# Side-chain substitutions at the interface of a helical minibinder

Target, the Activator of Hsp90 ATPase homologue 1/2-like C-terminal domain-containing protein from Actinomycetes bacterium: MANDNWVGFAKSPKPDPNLSRLRVEASFDFLLAAEQVFQIVTSAQGLSSWLHKTEKTEVRTSGKIKFLDVAKEFERAVFSLVDIGRRVVINSEIFGEVEISFDKKQQRLDATFTKMVLDADRQELEELFHKCLDDLKTRVGAKS

Starting minibinder, 73 residues: MDEQEARLLILIVIALYSRAKRGKASEKVIKRLKRFRKLARGPHSPEEVRRLYRQLKRFAREHKPEFSSLFRR

Here is the predicted structure of the unmutated complex.
Amino acid sequence: MANDNWVGFAKSPKPDPNLSRLRVEASFDFLLAAEQVFQIVTSAQGLSSWLHKTEKTEVRTSGKIKFLDVAKEFERAVFSLVDIGRRVVINSEIFGEVEISFDKKQQRLDATFTKMVLDADRQELEELFHKCLDDLKTRVGAKS
Amino acid sequence: MDEQEARLLILIVIALYSRAKRGKASEKVIKRLKRFRKLARGPHSPEEVRRLYRQLKRFAREHKPEFSSLFRR
């Protein structure tokens, strides 16, 4: 066997299900002005269009994000970084780390979801995160 | 969006399950969270989604010490 994943003792109980890193990435062009893209990834109305219904945001590093109808027992969400017009990082207990970088010269956006997940949940979360990124792609580039 | 509300319920349960496993919560708590995971994935009306959300919120409050390690600061 090329890889043994046990916790170190013979006859140990089955290892606990391990949390492992799930990373979902997308890269695409955007058609809007970079200032509009920034609003889409930081404002309550913008986040509501692709991530989750959002009640309000404080658009600054360490600023809070309040998702609609999400109790504080379940969620803490903040902007861990706001680099105006260039890069935004969101930390969320529910959505994990969401990083969005965009380059106004190339009009290219890179987005990443990173979350510690159980193996049993990986595929479902991957699909959900890809849907969020598809919605973001549409929002920054669609004419529809 | 109704789709986003059902998605949120699933995501909340997944997040609580991961925290409970990391915090080594009791087998009882883990089993109840497995039930919540199953229920959250089933078909449901908006009324049932709201009911499950309230049940999950009450459950999280009842076992707060086992979920209190949100974000280590």

In the starting model, binder helix 1 lay across a hydrophobic surface that included target F74, I94, F95, L125 and L128. Arginines on helix 2 paired with target D121 and E124, while helix 3 ran alongside target residues D69 to R76. All structures and outcomes here were predicted by computation, and binding was never measured.

Each design was made from, and compared with, the best one so far, called the template. Substitutions were carried forward only where stated.

## Helices 1 and 3 of the binder

The first design, K to A at position 21, left predicted binding unchanged. Neither side chain made a stable contact from this helix 1 position, although binder A15 lost its packing against target I94.

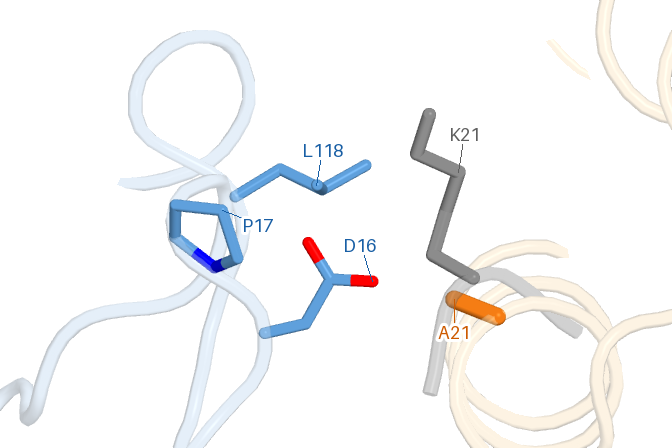
K to A at position 21, with the old side chain in gray, the new one in orange, and target D16, P17 and L118 in blue. Here and below, any dashes link polar atoms that lie close in one sampled model; the text counts only contacts that most of the models share.

With Y to T at position 53, predicted binding was weaker. The tyrosine, on helix 3, had rested against target F74 and hydrogen-bonded to the backbone of target D69 and A71. Threonine is probably too short to do both, but its placement was too uncertain to interpret.

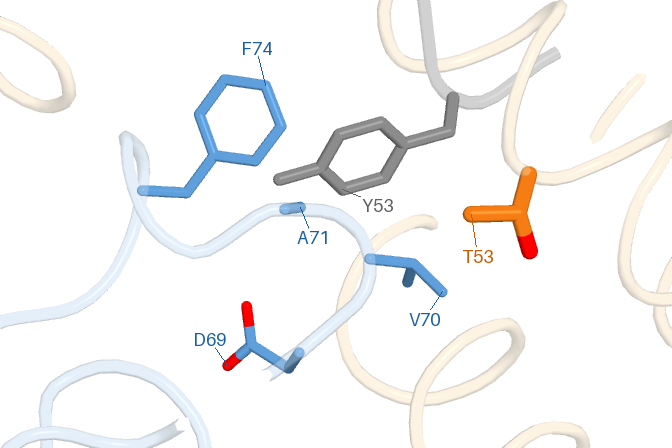
Y to T at position 53, with target D69, V70, A71 and F74.

## The binder's N-terminal region

E to D at position 5 came out ahead in the prediction and entered the template. The glutamate had no lasting partner, whereas the aspartate formed a salt bridge with target K53 and touched target V70. Nearby, binder Q4 and R7 gained hydrogen bonds to the target backbone. The shorter acid may have held its charge in a better position beside the lysine.

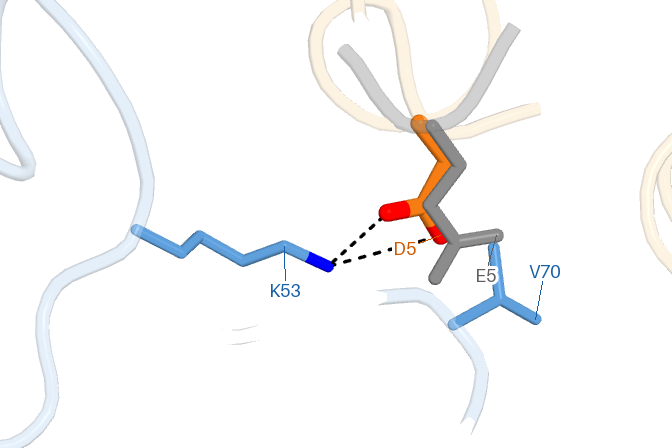
E to D at position 5, with target K53 and V70.

Predicted affinity decreased sharply with Q to R at position 4. The glutamine had touched target H52 and hydrogen-bonded to the backbone of target S48 and K53. The arginine instead sat near target K131, in a shifted pose that lacked the salt bridge from binder D5. Repulsion between the two positive charges plausibly contributed in this template.

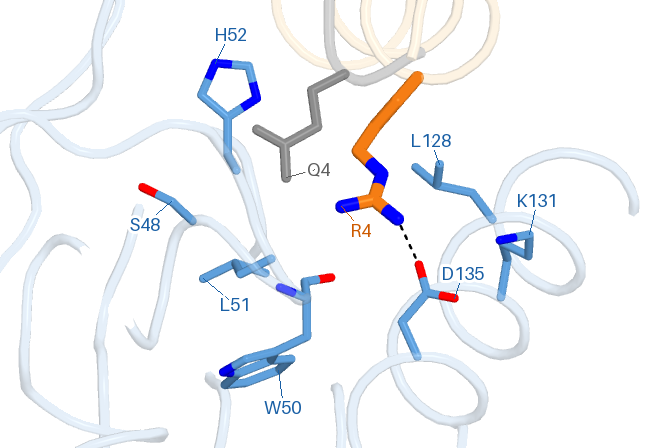
Q to R at position 4, with target S48, H52, K131 and D135.

A design combining D to S at position 5 with L to R at position 8 fell far behind in the prediction. Serine lost the salt bridge to target K53. Where the leucine had lain against target H52 and D69, the arginine hydrogen-bonded to H52 and the L51 backbone and reached target F95. The pose moved, and the cost could not be assigned to either substitution.

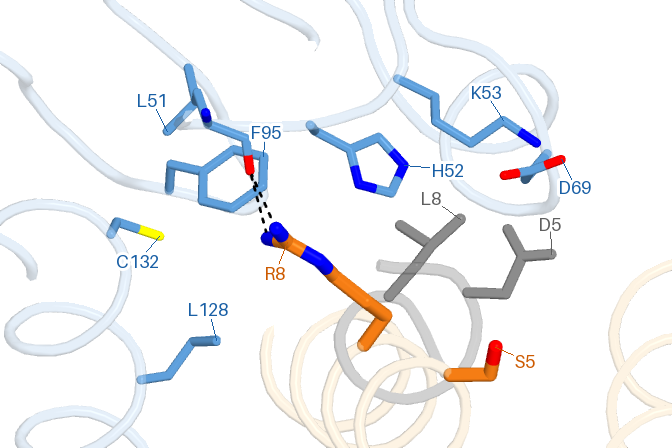
D to S at position 5 and L to R at position 8, with target L51, H52, K53, D69 and F95.

Together, D to Y at position 2 and E to S at position 3 lowered predicted affinity. The two acids had formed salt bridges with target K53 and K131, respectively. Neither replacement held a contact and the binder shifted, suggesting that pairing with these lysines had helped to position helix 1.

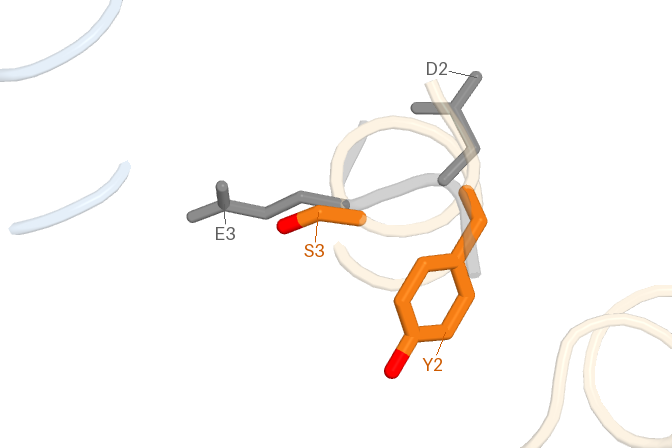
D to Y at position 2 and E to S at position 3, with the old binder laid onto the new pose and no target residue near enough to draw.

## Helix 3 and the binder's C-terminus

K to L at position 57 performed on a par with the template in silico. The lysine had no stable contact, while the leucine met target A71 and F74. This added packing may have been offset by losses elsewhere, including a hydrogen bond from binder Y53 to target D69.

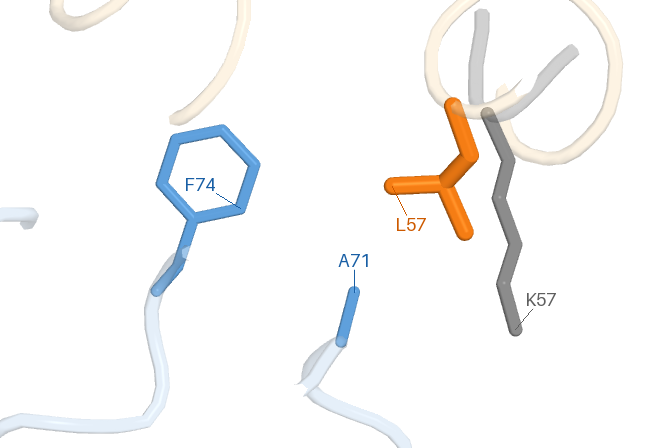
K to L at position 57, with target A71 and F74.

Predicted affinity held steady with R to Q at position 73. The terminal arginine had formed a salt bridge with target E73, whereas the glutamine only grazed target F74, E75 and R76. An ion pair at a mobile chain end was probably worth little.

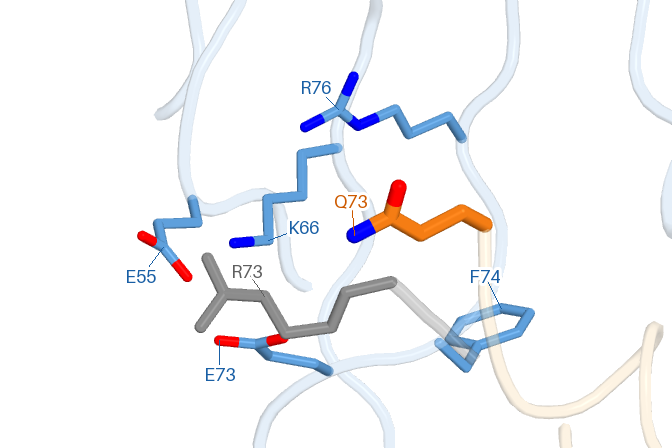
R to Q at position 73, with target E73, F74 and R76.

## Along helix 1

I to L at position 12 made no appreciable difference to predicted binding. The leucine turned a marginal contact with target I94 into fuller packing, but either aliphatic side chain appeared to serve.

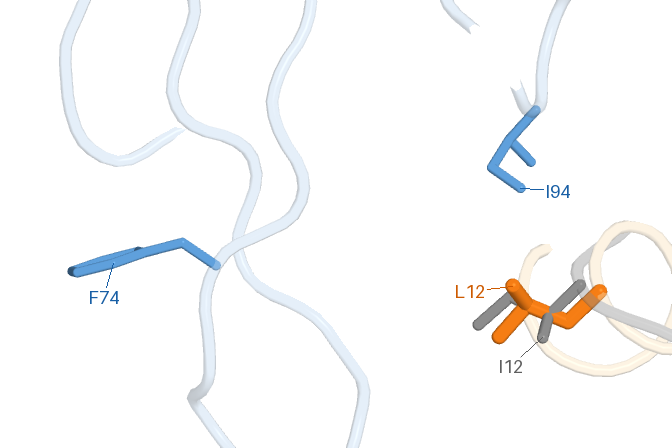
I to L at position 12, with target F74 and I94.

L to R at position 11 came out level in the prediction. The arginine retained the leucine's contacts with target I94, F95 and L128 and added F129. Its long aliphatic stem presumably stood in for leucine on this hydrophobic patch, despite the charged tip.

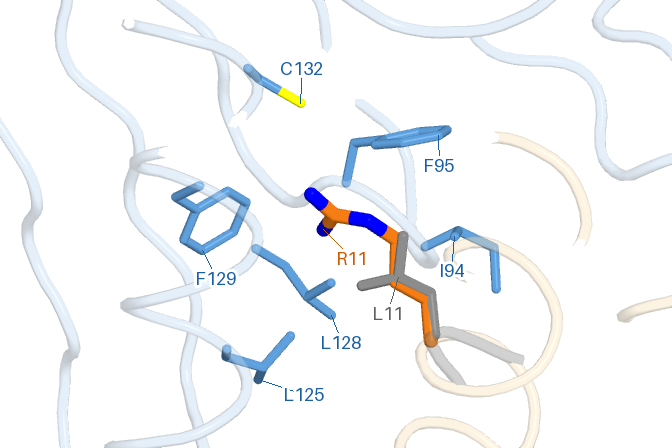
L to R at position 11, with target I94, F95, L128 and F129.

With L to I at position 11, predicted binding was much weaker. The isoleucine kept the leucine's partners and added target L125, so its own contacts did not explain the drop. However, the pose shifted, and binder R7 and Y53 lost hydrogen bonds to target L51 and the D69 side chain, respectively. Unlike leucine and arginine, isoleucine branches next to the backbone, which may have disturbed the helix or its seating.

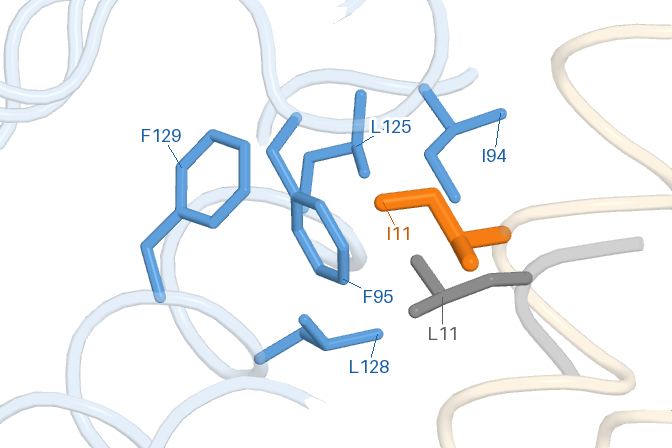
L to I at position 11, with target I94, F95, L125 and L128.

K to A at position 21, now in the template carrying D5, again left predicted affinity unaltered. As before, neither residue engaged the target consistently.

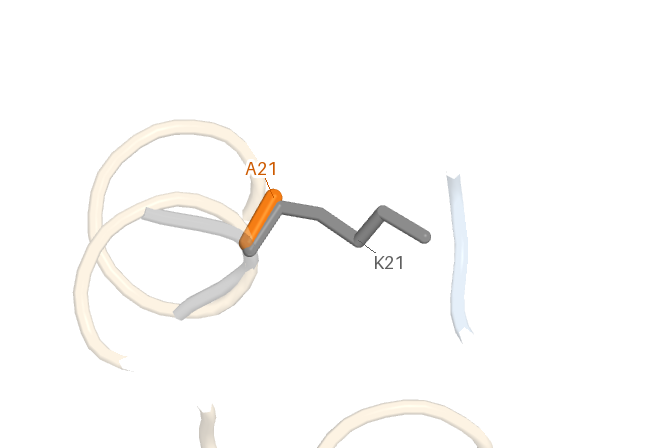
K to A at position 21, with the old binder laid onto the new pose and no target residue near enough to draw.

## Helices 1 and 3 around the target's loops

A design with L to Q at position 8 and S to P at position 69 matched the template in silico. The glutamine preserved the contact with target H52, gave up target D69 and hydrogen-bonded to the backbone of target K53. Binder position 69, on helix 3, had no stable contact in either form. In the altered pose, binder R7 gained a salt bridge to target D135 while binder Q4 lost contacts, possibly an even trade.

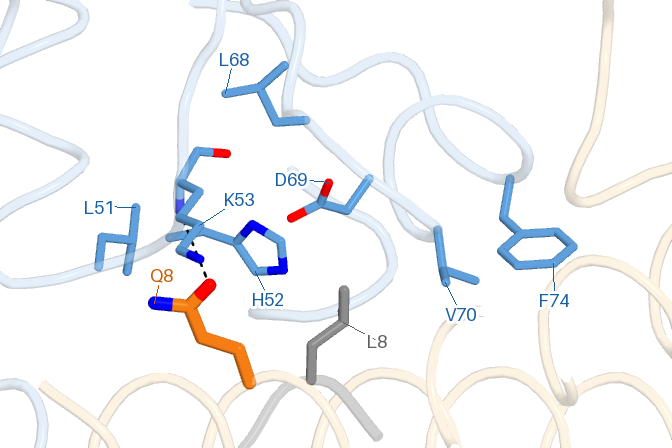
L to Q at position 8, with target H52, K53 and D69.

Predicted affinity increased when L to Q at position 8 was paired with A to V at position 60, and both joined the template. The glutamine again bonded to the target K53 backbone, and the pose shifted to pair binder R7 with target D135. On helix 3, the valine reached target A71, where alanine had made no stable contact. The extra bulk may have complemented the rearranged helix 1, although valine was never tested alone.

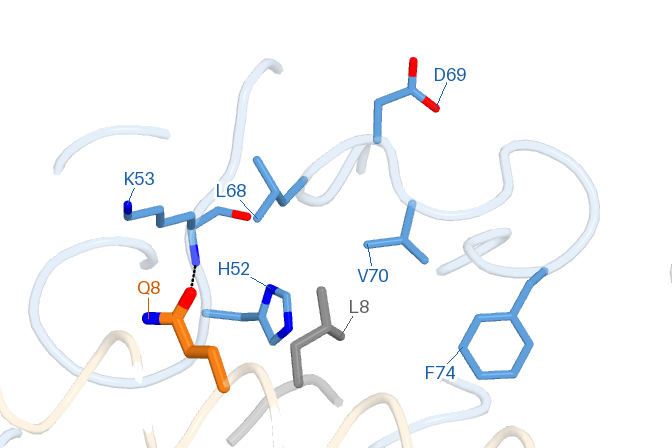
L to Q at position 8, with target H52, K53, V70 and F74.

On its own, S to P at position 69 was neutral in the prediction. Neither residue had a steady partner, and the loss of packing between binder F71 and target F74 carried no evident cost.

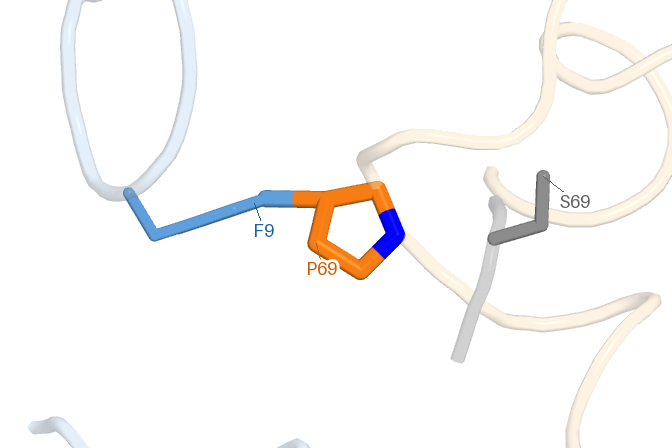
S to P at position 69, with the old binder laid onto the new pose and target F9 drawn.

L to I at position 11 underperformed this template in silico. The isoleucine retained the leucine's contacts with target F95, L128 and F129 and added I94, while binder A15 lost its own contact with that residue. A penalty in two templates suggested that side-chain shape mattered more here than having extra neighbors.

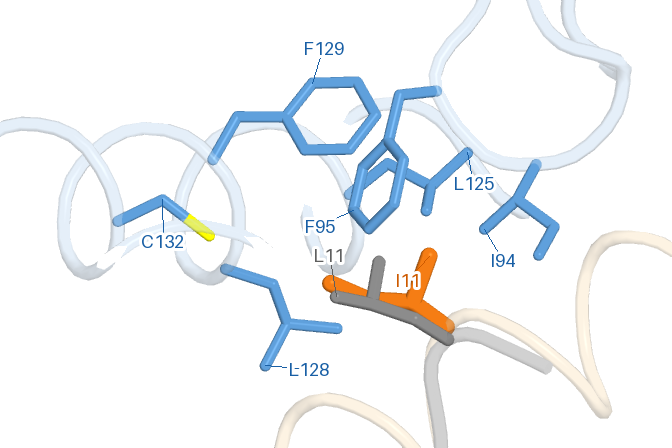
L to I at position 11, with target I94, F95, L128 and F129.

K to L at position 57 gave stronger predicted binding this time and was carried forward. In this template the lysine had touched target V70. The leucine kept that contact and added target E73, with which binder R61 gained a salt bridge. That bridge had also appeared when the same substitution was neutral, so the benefit probably depended on the pose adopted with binder Q8 and V60.

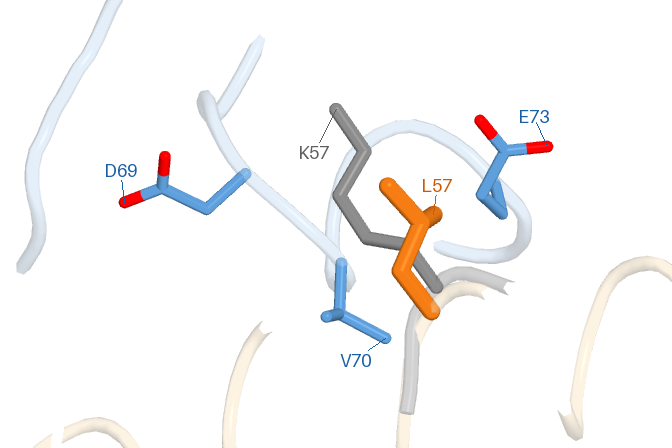
K to L at position 57, with target D69, V70 and E73.

## The target's acidic residues

Predicted binding was about the same after Q to R at position 4 and R to Q at position 22. Binder Q4 had only brushed the target, whereas R4 bonded to the backbone of target S49 and paired with target D135. At position 22, glutamine kept the contact with target L19 but lost the salt bridge to target E93. Gain and loss may have canceled. The contrast with the earlier R4, which sat near a lysine, suggested that the effect of this charge depended on the pose.

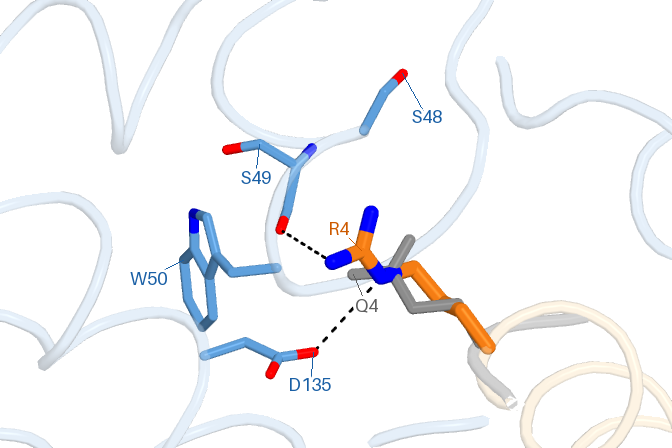
Q to R at position 4, with target S48, S49, W50 and D135.

R to Q at position 19 with R to K at position 41 left predicted affinity essentially unchanged. The glutamine lost the salt bridge to target E93, and the lysine on helix 2 kept the bridge to target E124 but not to D121. New pairings of binder R37 with target E124 and binder K64 with target E73 may have compensated.

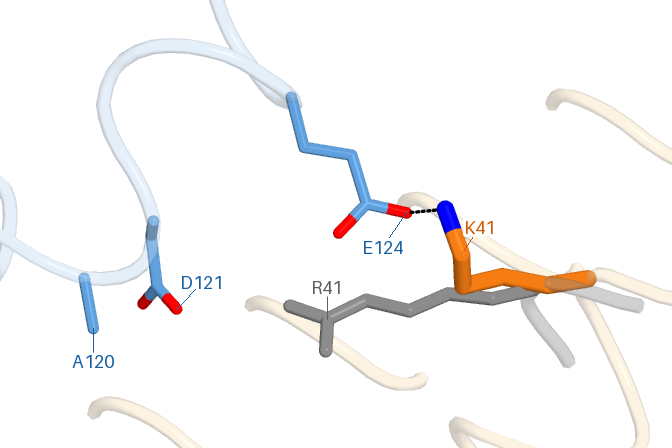
R to K at position 41, with target A120, D121 and E124.

## The interface as a whole

The best design carried E to D at position 5, L to Q at position 8, K to L at position 57 and A to V at position 60. It came out far ahead of the starting minibinder in the prediction, with a confidently modeled interface.

Final minibinder: MDEQDARQLILIVIALYSRAKRGKASEKVIKRLKRFRKLARGPHSPEEVRRLYRQLLRFVREHKPEFSSLFRR

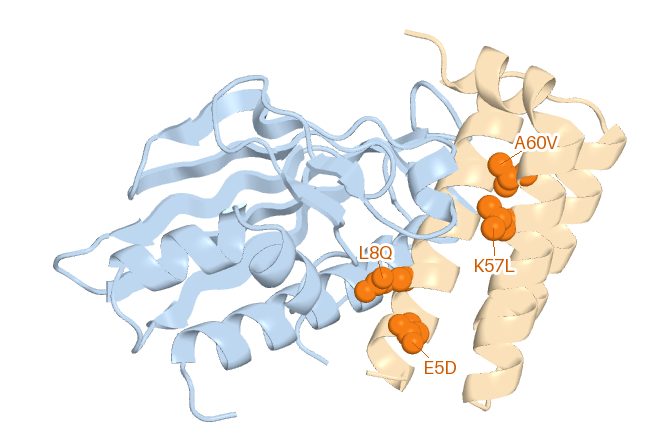
The final complex, with the target in pale blue, the binder in pale orange and the side chains that differ from the start as orange spheres.

The predictions favored a hydrophobic face on helix 1, with binder L11 against target F95, L128 and F129, supported by binder I10, I12, I14, A15 and L16. On helix 3, they favored tyrosine at position 53 beside target D69, and aliphatic side chains at positions 56, 57 and 60 along target V70 and E73.

Polar contacts surrounded this core. The favored arrangement had a short acid at position 5 for target K53, a hydrogen-bonding glutamine at position 8 for that lysine's backbone, and arginine at position 7 for target D135. Further binder arginines faced target E73, E93, D121 and E124, although those at positions 19, 22 and 41 were replaceable in paired substitutions.

The predictions disfavored isoleucine at position 11, threonine at position 53, and arginine at position 4 when it lay near target K131. They also disfavored removing the acids at positions 2 and 3 together, and combining serine at position 5 with arginine at position 8.